Target, a bacterial tetratricopeptide repeat-containing protein: MEKRLAMLENLTSSGKADAFAWYALALEYKSKGRIDDALQTFSTLRDKDPGYIPMYLMAGSMLVEAGREDEARTWLHDGIERASAAGNAHARDEMTALLESIA

Starting binder, a nanobody (VHH): QVQLVETGGGLVQPGGSLRLSCAASGFTFSKSYMGWARQVPGKGLEWVSRISDDGSAEYQDSVKGRFTISRDNAKSTVYLQMNSLKPEDTAVYYCAKTSKYAVNGLELWGQGTQVTVSS

Co-folded model of the target and the binder:
């Protein structure tokens, strides 16, 4: 049951994991209800690769579901800025819609 | 609840073929982008392929021409046909629900199925 989490933790602790591996680890924590571990992992990913657009929506969505709307707004605003700079209208629009949904 | 269950893994010789299946439930499959990722021993996690809701497919360069992703919306199932398999294709293969805006935008993934390519 915990084999995938252990694999992802080992991979990311190796010092050589790419953004996708960090992102997958954050999603694994999220799926287990470990919201603060997921958030810390997303934050580490953001430090390493701030242009990895998928993490902003997923972190924001997770925080909305957890009732942590102020934190969610920060992640979504950052993501909208990054998606706009990259010309990724779909990601920008999806994050904008989520941001508007939390007033 | 959302489930993704992979089947079809196994041991195969170099040059051989396997077909992976992924049964999905708990979401609107016909409107979802689906894909495959793999964890290669001693290396890492990488995306393999993605298929859009309309059937448009994308592939990692190392598998392009050898792997074919497909979907059957009536069965809520996504497939990965793997031909001309090489030892470097040895991995745990995960079925995934993916985002519409990035090929590596993993949203949910299954428990995986082992594929071993060896003599």

The site was mostly helical. The binder's CDR3 lay against target Phe20, Tyr23, Ala24 and Leu27 and extended across Tyr52, Ile53, Pro54, Leu57 and Met58 to His90 and Ala91. Its framework met target Arg4, Met7, Leu8, Phe20 and Ala24. Residues are numbered sequentially along each chain, not by an antibody scheme. All structures and outcomes here were computed by a predictive model rather than measured. Each variant was compared with the baseline, the best design up to that point.

## Variant 1

Changing asparagine 104 to aspartate in CDR3 was predicted to be neutral. Both side chains, which are similar in shape, rested against target Phe20 and Tyr52, and the backbone hydrogen bond to Tyr52 persisted. The starting design remained the baseline.

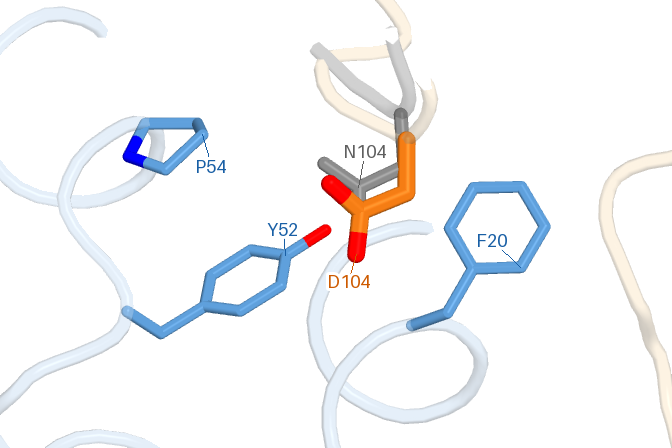
Asparagine 104 (gray) to aspartate (orange), with target Phe20, Tyr52 and Pro54 (blue). Each close-up shows one of several predicted models, with close polar atoms joined by dashes; the description keeps to bonds found in a majority of the models.

## Variant 2

The CDR3 substitution of leucine 106 to phenylalanine was predicted to be tolerated, but was not kept. The ring met the same target residues as leucine (Phe20, Tyr23, Ala24 and Leu27), and the backbone bond to Tyr23 held.

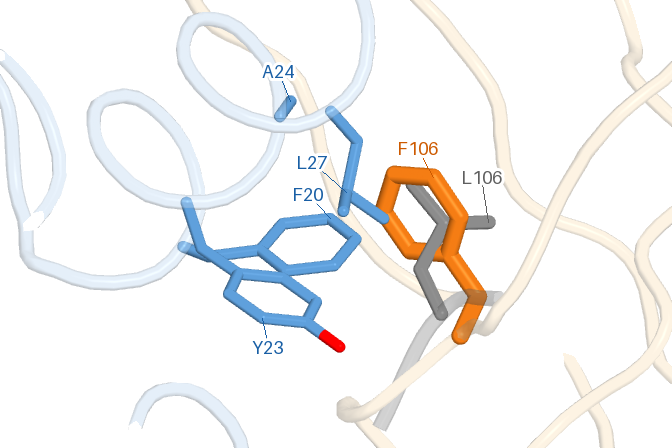
Leucine 106 to phenylalanine, with target Phe20, Tyr23, Ala24 and Leu27.

## Variant 3

Combining aspartate 54 to serine with asparagine 104 to aspartate left the modelled interaction about the same, and the baseline stood. Binder position 54, in CDR2, had no lasting contact with the target in either form, while Asp104 again reproduced the contacts of asparagine.

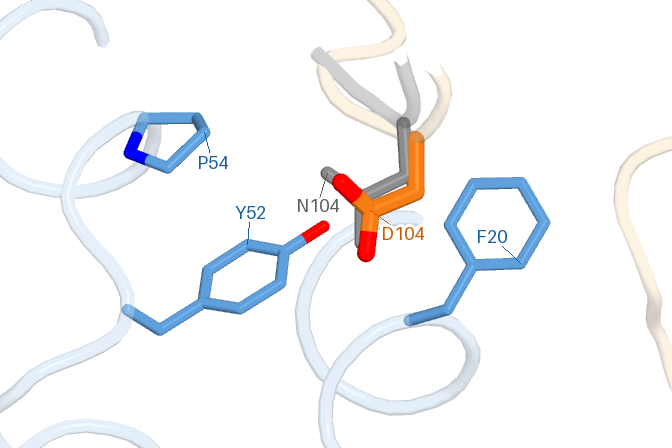
Asparagine 104 to aspartate, beside target Phe20, Tyr52 and Pro54.

## Variant 4

Asparagine 104 to glycine, together with glycine 105 to proline, was predicted to be severely damaging. Binder Asn104 had engaged target Phe20 and Tyr52, and its neighbor Gly105 had grazed target Tyr23 and Pro54. The variant could not be placed reliably, so its contacts are unknown. Exchanging flexible and rigid residues may have reshaped CDR3.

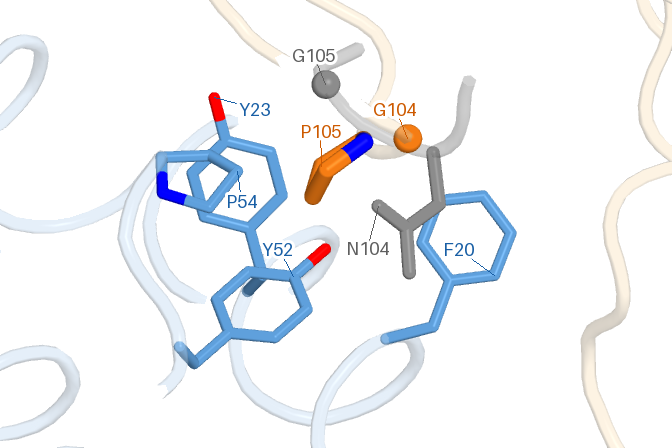
Asparagine 104 to glycine and glycine 105 to proline, overlaid on the baseline pose with target Phe20, Tyr23, Tyr52 and Pro54.

## Variant 5

The modelled interaction became much weaker with asparagine 104 to glutamate and leucine 106 to asparagine. No dependable binding geometry emerged. A polar residue probably suited the nonpolar patch around target Phe20 and Leu27 poorly, although the longer side chain at binder position 104 could also have contributed.

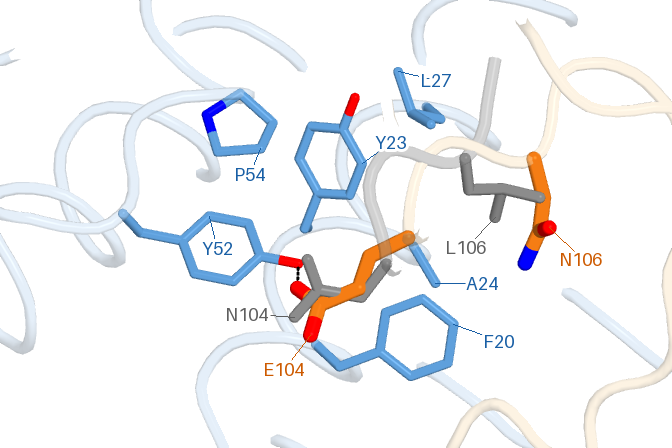
Asparagine 104 to glutamate and leucine 106 to asparagine, with target Phe20, Tyr23, Leu27 and Tyr52.

## Variant 6

Asparagine 104 to proline plus glutamate 107 to leucine, both in CDR3, was predicted to destabilize the complex. Leucine preserved glutamate's contact with target Met58. Proline, however, lost target Phe20 and only brushed Tyr52, without the backbone bond. Its constrained ring and missing amide hydrogen offer a plausible explanation.

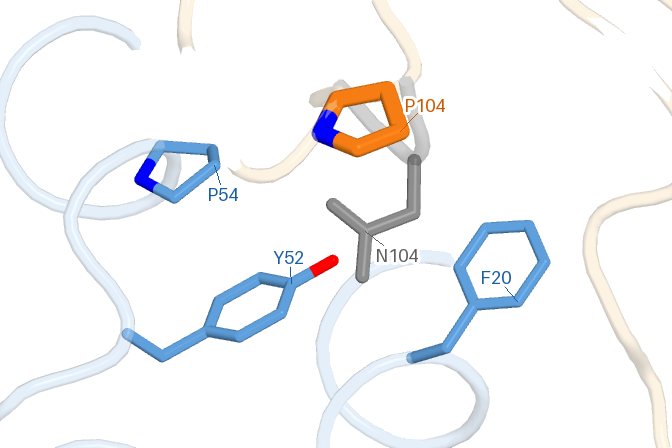
Asparagine 104 to proline, near target Phe20, Tyr52 and Pro54.

## Variant 7

Aspartate 53 to tyrosine with glutamate 107 to leucine was predicted to be neutral, and neither was retained. Binder position 53, in CDR2, formed no stable contact before or after, and Leu107 only skimmed target Tyr23, Leu27 and Met58. This tolerance of leucine points to proline as the likelier liability in variant 6.

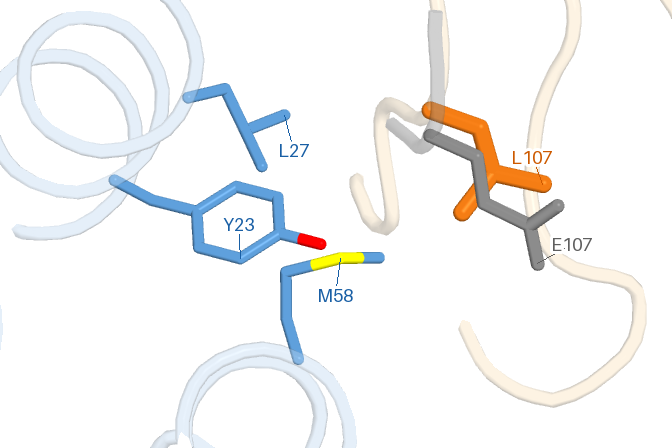
Glutamate 107 to leucine, with target Tyr23, Leu27 and Met58.

## Variant 8

Pairing lysine 100 to asparagine with asparagine 104 to aspartate was predicted to be beneficial, and both CDR3 substitutions entered the baseline. Whereas lysine had made no steady contact, binder Asn100 lay against target His90 and hydrogen-bonded to it. Binder Asp104 kept the earlier contacts and added a hydrogen bond to target Tyr52. Because aspartate alone had been neutral, the gain probably required Asn100, by itself or in combination.

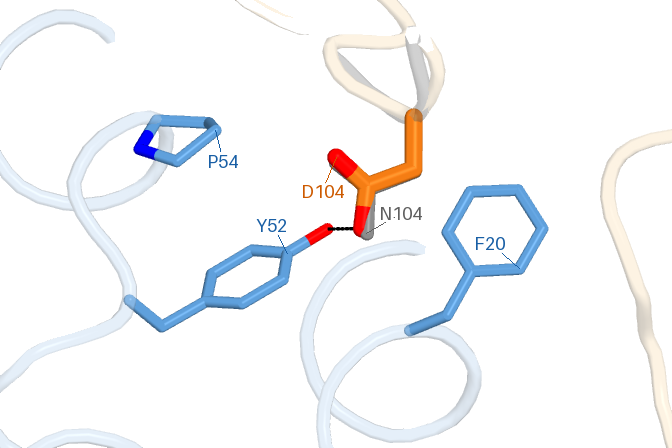
Asparagine 104 to aspartate, shown with target Phe20, Tyr52 and Pro54.

## Variant 9

Asparagine 100 to serine was predicted to be tolerated, leaving the baseline in place. The shorter serine lost the hydrogen bond to target His90 and made only marginal contact with His90 and Glu94, which suggests that this bond was dispensable.

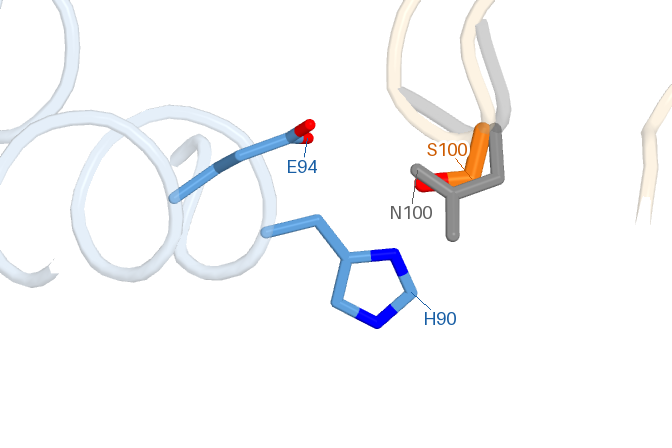
Asparagine 100 to serine, near target His90 and Glu94.

## Variant 10

On the updated baseline, leucine 106 to phenylalanine made the modelled interaction weaker. Contact with target Phe20 and the backbone bond to Tyr23 survived, but contact with Leu27 was lost, as was the bond from binder Asn100 to target His90. The same substitution had been neutral in variant 2, so room for the ring apparently depended on the rest of the loop.

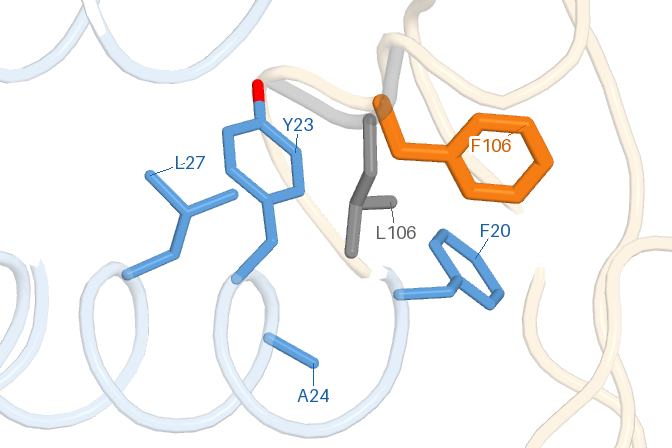
Leucine 106 to phenylalanine, beside target Phe20, Tyr23, Ala24 and Leu27.

## Variant 11

Tyrosine 101 to phenylalanine, in CDR3, was predicted to be advantageous and was carried forward. Either ring sat against target Ile53, Pro54, Leu57, His90 and Ala91, with a backbone bond to Asn88. Elsewhere, binder Asn100 lost its hold on target His90, and binder Glu107 came near the like-charged target Glu94. These contacts do not explain the gain, though the largely nonpolar patch may favor a ring without a hydroxyl.

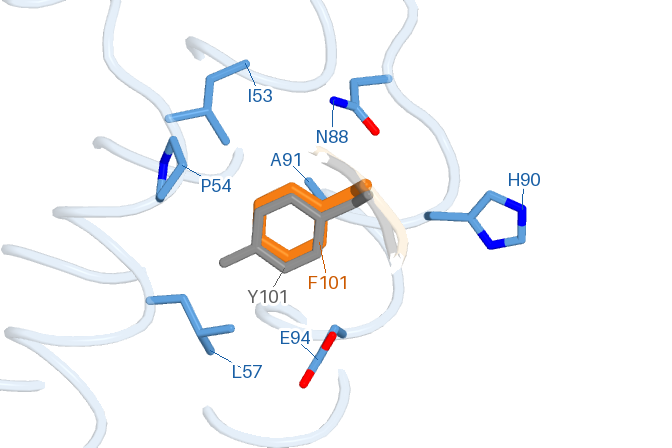
Tyrosine 101 to phenylalanine, among target Ile53, Pro54, Leu57, His90 and Ala91.

## Variant 12

Phenylalanine 101 to asparagine with glutamate 107 to valine was predicted to be highly deleterious. Asparagine retained only glancing contact with target Asn88, His90 and Ala91, and valine left target Met58 and scarcely reached Leu27. Binder Asp104 also stopped packing against target Phe20 and Tyr52. Removing the aromatic ring was a likely cause, but the substitutions were not tested separately.

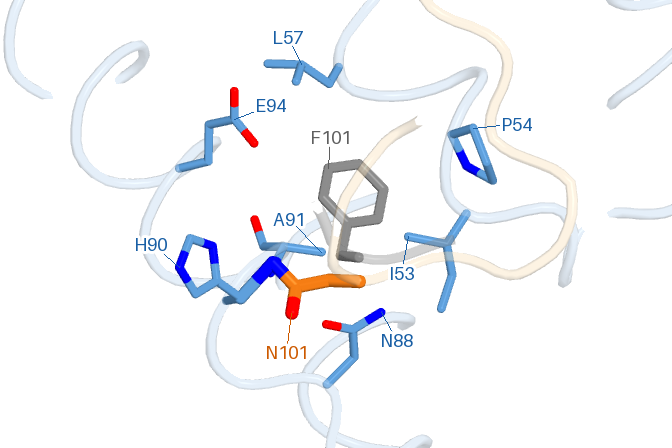
Phenylalanine 101 to asparagine, with target Ile53, Pro54, Asn88, His90 and Ala91.

## Variant 13

Leucine 106 to tyrosine was predicted to destabilize the complex greatly. Tyrosine kept target Phe20 and the backbone bond to Tyr23 but no longer nestled against Tyr23 or Leu27. In the binder framework, Trp109 traded target Arg4 and Leu8 for Phe20, suggesting that the bulkier residue disturbed neighboring contacts.

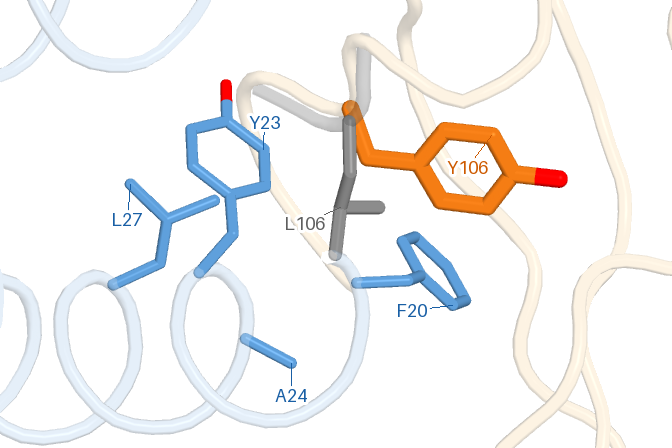
Leucine 106 to tyrosine, with target Phe20, Tyr23, Ala24 and Leu27.

## Variant 14

With phenylalanine 101 to tryptophan and glutamate 107 to tyrosine, the modelled interaction got stronger, and the pair joined the baseline. Tryptophan kept target Ile53, Pro54, His90 and Ala91 but gave up Leu57 and the backbone bond to Asn88, while tyrosine covered target Leu57 and Met58. Both hydrogen-bonded to target Glu94, so two donors replaced a nearby like charge. Binder Asn100 also regained contact with target His90.

These gains presumably outweighed losing the backbone bond from binder Asp104 to target Tyr52 and the contact of binder Leu106 with target Leu27. Neither substitution can be credited alone.

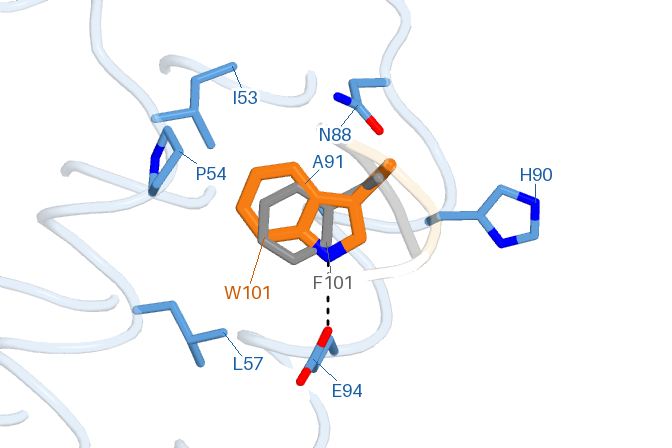
Phenylalanine 101 to tryptophan, among target Ile53, Pro54, His90, Ala91 and Glu94.

## Variant 15

Asparagine 100 to glutamate plus tyrosine 107 to leucine was predicted to be strongly damaging. Glutamate stayed against target His90 and hydrogen-bonded to it, but leucine lost target Leu57 and Glu94 and only lightly touched Tyr23, Leu27 and Met58. Contacts at binder positions 104 and 106 also shifted. Loss of the tyrosine, an added negative charge in the region of target Glu94, or both may have been responsible.

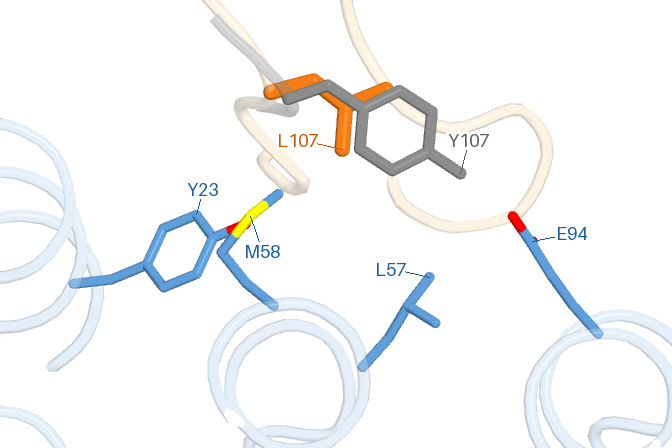
Tyrosine 107 to leucine, with target Tyr23, Leu57, Met58 and Glu94.

## Variant 16

Leucine 106 to tyrosine, repeated on this baseline, weakened the modelled interaction. The residue's own contacts with target Phe20 and Tyr23 were unchanged, and binder Tyr107 gained packing against target Glu94. However, binder Asn100 parted from target His90 and binder Trp109 from target Leu8, so the cost may have been indirect.

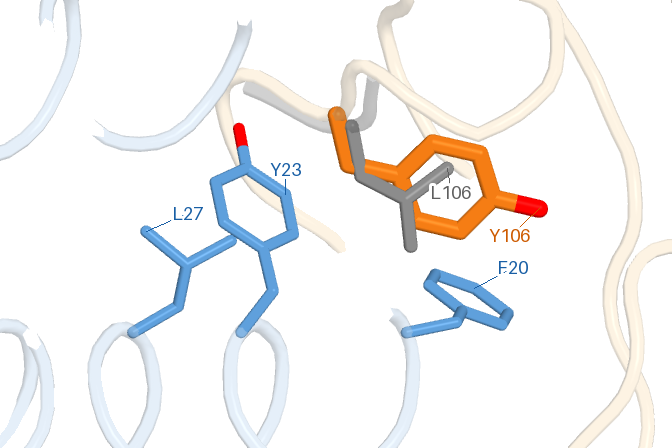
Leucine 106 to tyrosine, beside target Phe20, Tyr23 and Leu27.

## Final design and target preferences

The best design was variant 14, with a modelled interaction much stronger than that of the start. It carried lysine 100 to asparagine, tyrosine 101 to tryptophan, asparagine 104 to aspartate and glutamate 107 to tyrosine.

Final sequence: QVQLVETGGGLVQPGGSLRLSCAASGFTFSKSYMGWARQVPGKGLEWVSRISDDGSAEYQDSVKGRFTISRDNAKSTVYLQMNSLKPEDTAVYYCAKTSNWAVDGLYLWGQGTQVTVSS

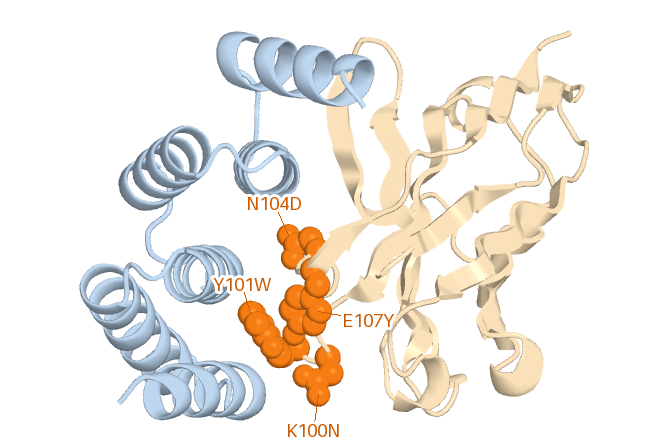
The final complex, with the target in pale blue, the binder in pale orange and the substituted side chains as orange spheres.

The predictions favored an interface built on CDR3. Binder position 101 was best served by an aromatic ring against target Ile53, Pro54, His90 and Ala91. The preferred combination was binder Trp101 with Tyr107, which also covered target Leu57 and Met58 and offered two hydrogen-bond donors to Glu94. Small polar residues suited binder position 100 (asparagine or serine, near target His90) and position 104 (aspartate or asparagine, against target Phe20 and Tyr52). Leucine was the most dependable choice at binder position 106, beside target Phe20 and Tyr23. Binder framework residues Gln39, Leu45, Tyr94, Trp109 and Gly110 supplied further contacts but were never varied, and variants with CDR2 substitutions brought no benefit.

The predictions disfavored tyrosine at binder position 106 and, depending on the surrounding loop, phenylalanine. On the less direct evidence of paired substitutions, they also argued against proline at 104 or 105, glycine or glutamate at 104, asparagine at 101 or 106, and glutamate at 100 combined with loss of Tyr107.